Substitutions in a nanobody against an anti-sigma factor antagonist

Our target was an anti-sigma factor antagonist from Acetobacteraceae, or possibly one domain of it: MDLAFETLPSGALCIALTGRLDITGASAVELRFTALAAGHKAVVVDMDGVEFMASMGLRLLVMAARAANSKGGRLVLWRPRPVVADVITTSGLDALLPMVTELSEAESRVQA

The binder was a nanobody, and it started with this sequence: QVQLVESGGGSVQAGGSLRLSCAASGNTLSIFTMGWFRQGPGKEREGVASISIDAGKIYYTDSVKGRFTISQDNAKNTIYLQMNSLKPEDTAMYFCAGSDDILSPILNPGDDYYWGRGTQVTVSS

Predicted complex (target, then binder):
Amino acid sequence: MDLAFETLPSGALCIALTGRLDITGASAVELRFTALAAGHKAVVVDMDGVEFMASMGLRLLVMAARAANSKGGRLVLWRPRPVVADVITTSGLDALLPMVTELSEAESRVQA
Amino acid sequence: QVQLVESGGGSVQAGGSLRLSCAASGNTLSIFTMGWFRQGPGKEREGVASISIDAGKIYYTDSVKGRFTISQDNAKNTIYLQMNSLKPEDTAMYFCAGSDDILSPILNPGDDYYWGRGTQVTVSS
Repeated sequence: MDLAFETLPSGALCIALTGRLDITGASAVELRFTALAAGHKAVVVDMDGVEFMASMGLRLLVMAARAANSKGGRLVLWRPRPVVADVITTSGLDALLPMVTELSEAESRVQA
Repeated sequence: QVQLVESGGGSVQAGGSLRLSCAASGNTLSIFTMGWFRQGPGKEREGVASISIDAGKIYYTDSVKGRFTISQDNAKNTIYLQMNSLKPEDTAMYFCAGSDDILSPILNPGDDYYWGRGTQVTVSS
């Protein structure tokens, strides 16, 4: 599991995750991901590179969203693959973890 | 370190009602699911009700469906169990539990759960 980040022209932070969000993958990025998500008011998480997500990965995303929301920020998932999106939807977490397919929509939601 | 403290137990006649509370304190950020277990005389500990803290998904064991209601407060650090239409077979020590498992309900006892000390519920015929 790899993590990269950049500031978008809008000022939002984009965090790109690549690999598997299983026990090993989530643990490898947990500290960096949580710190980045808590430190910014507008966070877009690019999920296109996430092939698979287990419960530890879902926990990581929820903890980051909790942290962002508690500080008045917003976190949105951009382009999660169907298998990952299904886990979030069936878990009932899509209100806490909004998912969009277009970057412009992601930027609009985190700036609202 | 997580502490779970139950309250609201007591004695009632069959058909009566009780409301249990469980307050979580300490490092509660690692808790994603909370629930209630019970252990009756001469029986193994069994799951009763479970709630996912963030999603609000609720599960009940079959023997309590329609009679018991699990809920949580707005701060999401306290859960409740409203027990209506109580029967003598509901007599048990009721335990609060917390888990770091976000996907599975707390319905089977696990070594990794946080446990409260329990509160006694006694239902007389």

The site was a mostly helical surface, where the target's nonpolar L58, V62 and M63 lay among R59 and R66, with T90 through L96 nearby. Every structure and binding outcome here was computed, and none was measured. Numbering runs sequentially along each chain, without an antibody scheme.

At the start, the binder's CDR1 laid F32 across target R59, V62, M63 and R66, while L29 and I31 made backbone hydrogen bonds to R66. In CDR2, D54 formed a salt bridge with R66, and A55 and K57 met target residues 90 to 93. In CDR3, D100 paired with R59, and I102 and L103 rested against L58. Each trial altered the binder and was compared with the parent sequence, meaning the best design up to that point.

We begin with F32I and I53R, which were predicted to bind far more weakly than the parent sequence. The variant could not be placed reliably on the target, so there were no new contacts to read. Isoleucine removed the ring at 32, and arginine put a positive charge where I53 had only grazed target R66. Either could have been responsible, and the pair was dropped.

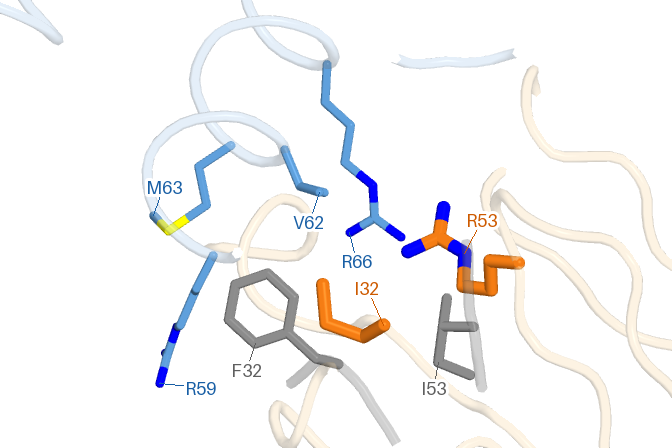
F32I and I53R with target R59, V62, M63 and R66, with old side chains in gray, new ones in orange and target residues in blue. Only one of the repeated predictions is pictured each time, with dashes for its possible hydrogen bonds; only those that persist from model to model count as bonds in the text.

L29K, applied to this binder, yielded a tighter predicted binder. Leucine at this CDR1 position had offered only a backbone hydrogen bond to target R66. Lysine kept that bond and also lay against target M63. Lysine has a long hydrocarbon stem beneath its charge, and that extra reach may explain the gain. K29 entered the parent sequence.

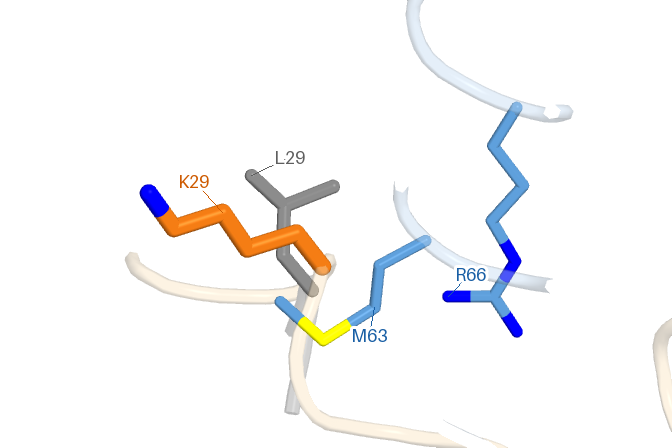
L29K with target M63 and R66.

Modelling K29I with I102M suggested far poorer binding, and the position of the complex became uncertain. K29 had just acquired the M63 contact, and I102 had sat against target L58, R59 and V62. Losing lysine's reach or exchanging a compact, branched side chain for flexible methionine could each have hurt. Neither was kept.

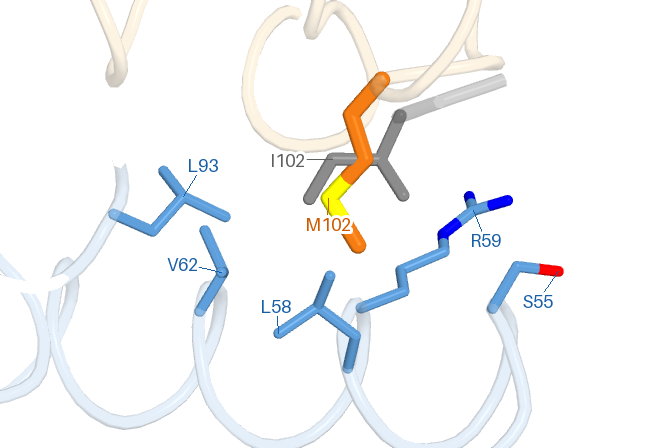
I102M with target S55, L58, R59, V62 and L93.

Where I53A and D100E were made, predicted affinity fell sharply, leaving no dependable model of the complex. D100 had held target R59 through a salt bridge and a backbone hydrogen bond. Glutamate kept the charge but moved it a carbon farther out, while alanine removed bulk that may have supported CDR2. The two effects could not be separated, and the parent sequence stood.

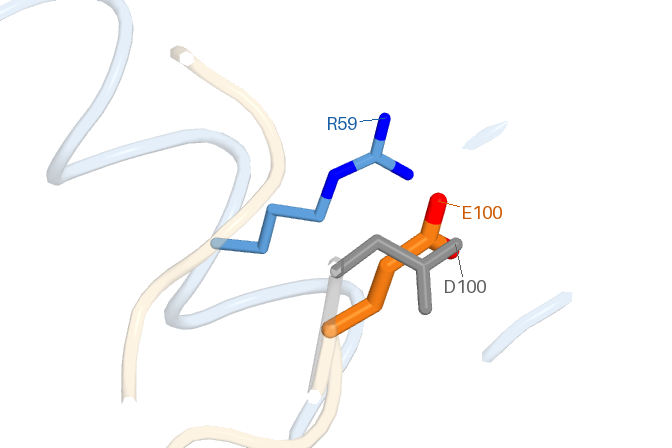
D100E with target R59.

The predicted effect of F32M on binding was a large reduction, and here a single substitution was enough to leave the binder without a clear placement. Methionine is hydrophobic too, so greasiness alone seemed insufficient. The flat ring of F32 probably suited a surface formed by target V62, M63 and the flanking arginines better than a narrow, mobile chain did. F32 stayed.

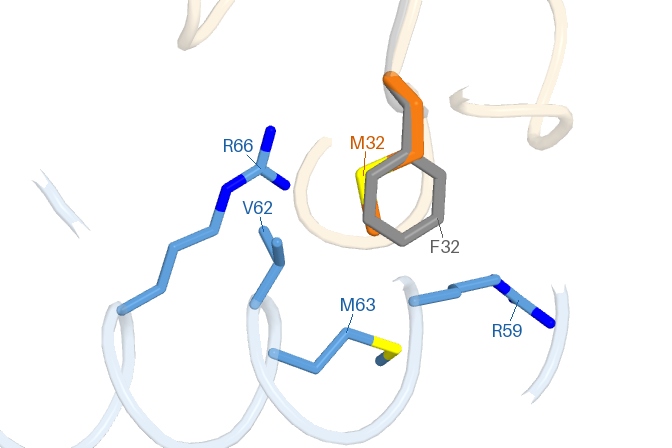
F32M with target R59, V62, M63 and R66.

Next came I58T in CDR2 and D101E in CDR3, which were predicted to bind far more strongly than the parent sequence. Neither position touched the target consistently, before or after. Elsewhere, binder I102 gained a contact with target S55, and D100 lost its salt bridge to R59. The loops may have settled differently, but the contacts did not explain a gain this large or show which substitution mattered. Both were carried forward.

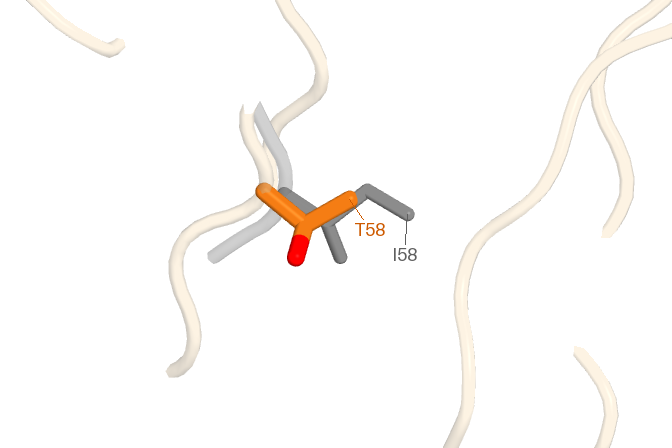
I58T, with no target residue close enough to be drawn.

I102L and L103S together yielded a much looser predicted binder, with no trustworthy arrangement on the target. I102 had covered target S55, L58, R59 and V62, while L103 now touched only S55. Leucine moved the branch point of the side chain at 102, and serine made 103 small and polar. Either may have spoiled the fit of CDR3, and both were discarded.

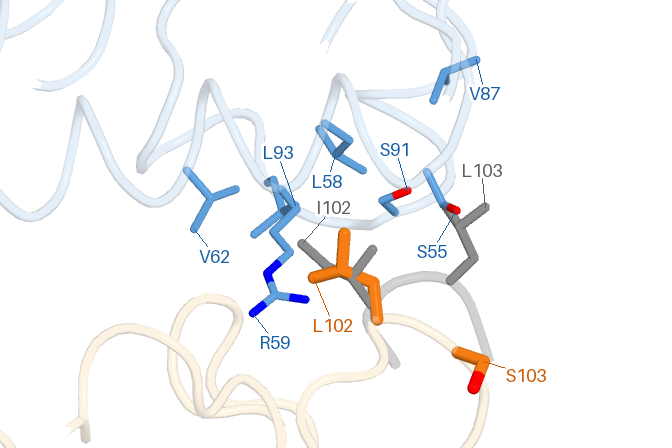
I102L and L103S with target S55, L58, R59, V62, V87, S91 and L93.

Modelling F32W with L103F suggested much poorer binding, and the partners were not convincingly docked. Both substitutions added aromatic bulk, one over target V62 and M63 and the other beside target S55. Crowding at either spot was plausible, though this pair could not tell us whether tryptophan alone would fit. The parent sequence was unchanged.

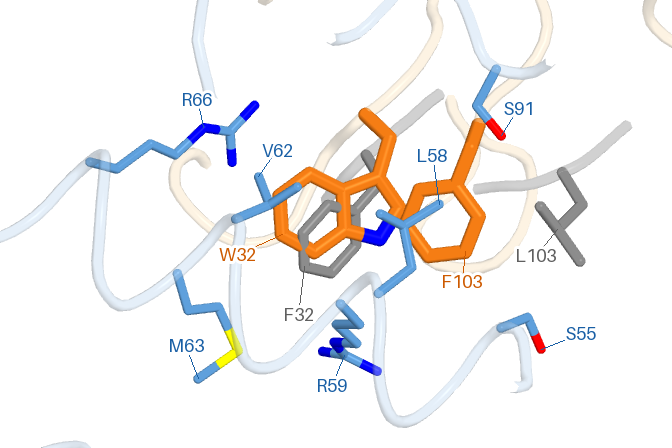
F32W and L103F with target S55, L58, R59, V62, M63, R66 and S91.

Where A55H and I102Q were made, expected affinity dropped steeply, and the binding position was unresolved. Binder A55 had nestled against target G92 and L93, where a histidine ring might have lacked room. Glutamine brought a polar amide to the surface around target L58 and V62 that I102 had covered, which could also have been costly. Neither went forward.

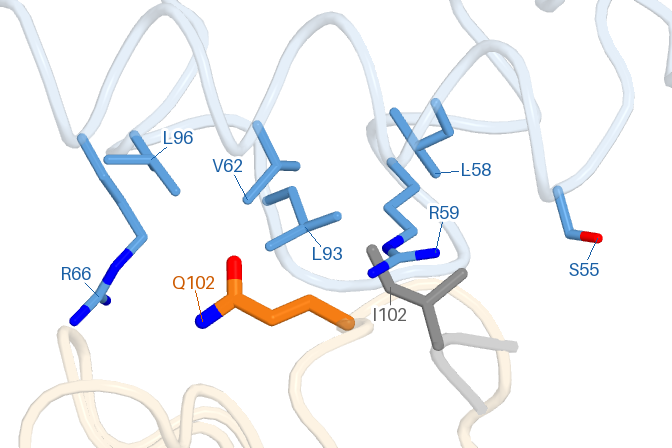
I102Q with target S55, L58, R59, V62, R66, L93 and L96.

The predicted effect of S30I and N108S on binding was an improvement. Position 30 in CDR1 became more hydrophobic and position 108 in CDR3 became smaller, but neither had a lasting target contact in either form. The contacts therefore left the gain unexplained, although an influence on loop shape was possible. Both joined the parent sequence.

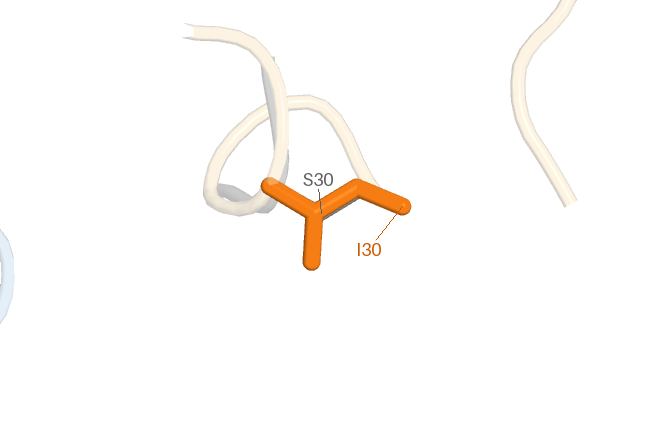
S30I, with no target residue close enough to be drawn.

Against that new parent sequence, I53N with L103M was predicted to be far weaker, and it gave no credible complex. I53 had only brushed target R66, and L103 had met S55. Such modest contacts hardly accounted for the loss, so one or both residues may also have helped to shape their own loops. The pair was set aside.

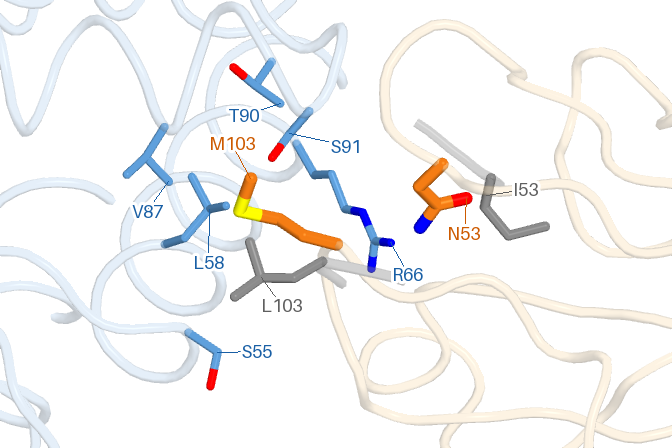
L103M and I53N, laid onto the earlier design's pose, with target S55, L58, R66, V87, T90 and S91.

I31F and F32E, applied together, yielded a far looser predicted binder whose placement was in doubt. I31 had bonded to target R66 through the backbone, which a bulkier side chain might have shifted. Glutamate at 32 might seem a match for the nearby arginines, but it also replaced the ring over nonpolar V62 and M63 with a charge. Neither was retained.

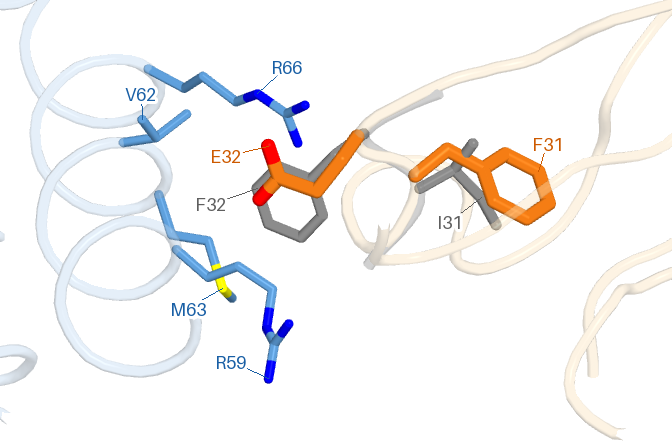
F32E and I31F, laid onto the earlier design's pose, with target R59, V62, M63 and R66.

Modelling F32T with D54Y suggested far poorer binding, again without a settled complex. Binder D54 had lain against target V62 and L96 while forming its salt bridge with R66. Tyrosine could not supply that charge, and threonine was much smaller than F32, so two partners of R66 were disturbed at once. The parent sequence remained in place.

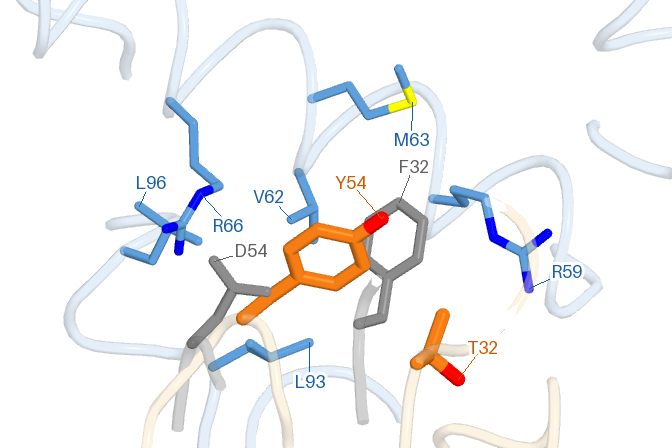
D54Y and F32T with target R59, V62, M63, R66, L93 and L96.

Where F32V and D54E were made, computed affinity fell a long way, and no reliable interface emerged. This time position 54 kept a negative charge for target R66, on a longer side chain. Valine's loss of the ring could have explained the result by itself, so we learned little about glutamate. Both were dropped.

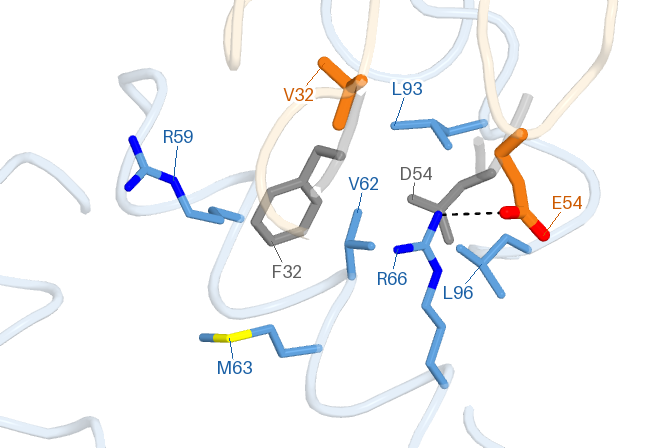
D54E and F32V with target R59, V62, M63, R66, L93 and L96.

The predicted effect of I102M and L103T on binding was a large reduction, with the docking left uncertain. In the parent sequence, I102 now reached target L93 as well as S55, L58, R59 and V62. Methionine may have filled that space poorly, or threonine may have been a poor stand-in for L103 beside S55. Neither was adopted.

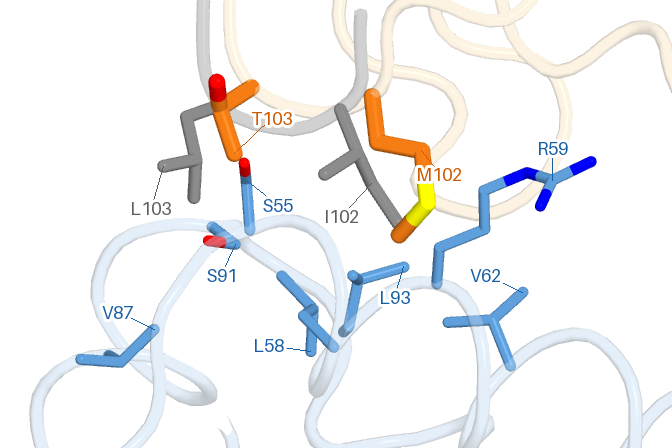
I102M and L103T with target S55, L58, R59, V62, V87, S91 and L93.

F32K, compared with the parent sequence, was predicted to be far weaker, and the model found no convincing way to seat it. Lysine removed the ring and put a positive charge between target R59 and R66. Repulsion may have contributed, but neutral methionine had also fared badly, so losing phenylalanine's shape was the likelier common cause. F32 was kept.

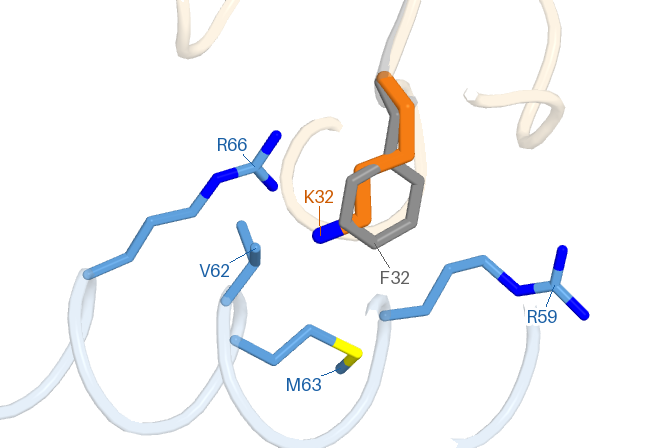
F32K, laid onto the earlier design's pose, with target R59, V62, M63 and R66.

The best design overall thus carried L29K, S30I, I58T, D101E and N108S. It was predicted to bind far better than the starting nanobody, and its interface was modelled with confidence.

Its sequence was: QVQLVESGGGSVQAGGSLRLSCAASGNTKIIFTMGWFRQGPGKEREGVASISIDAGKTYYTDSVKGRFTISQDNAKNTIYLQMNSLKPEDTAMYFCAGSDEILSPILSPGDDYYWGRGTQVTVSS

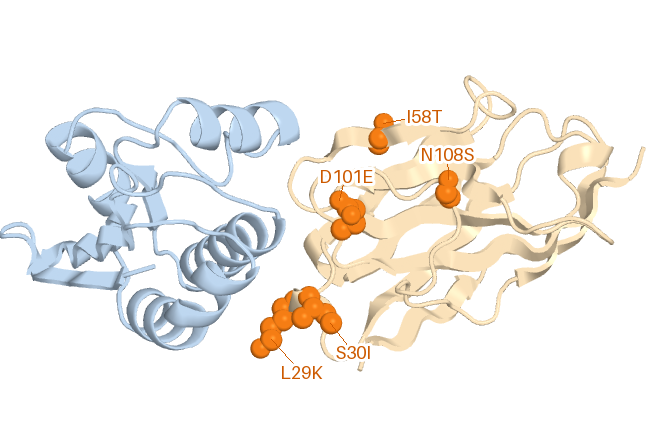
The whole final complex, with the target in pale blue, the binder in pale orange and side chains that differ from the start as orange spheres.

So what did this target want from a binder? The predictions favored phenylalanine at 32, spread across target R59, V62, M63 and R66, and lysine at 29, reaching M63. They favored keeping the backbone bonds from binder 29 and 31 to target R66, and from K57 to T90. On the weaker evidence of paired substitutions, they favored a short acid at 54 for R66, a small residue at 55 against G92, and the hydrophobic I53, I102 and L103, with I102 covering target L58, V62 and L93. D100 stayed against R59, although its salt bridge appeared dispensable.

The predictions argued against replacing F32, and against the tested changes of size, shape or polarity among the other residues at the core of the interface. Apart from K29, the gains came from pairs of substitutions just outside the contacts, so the predictions favored preserving that core and varying the loop positions around it.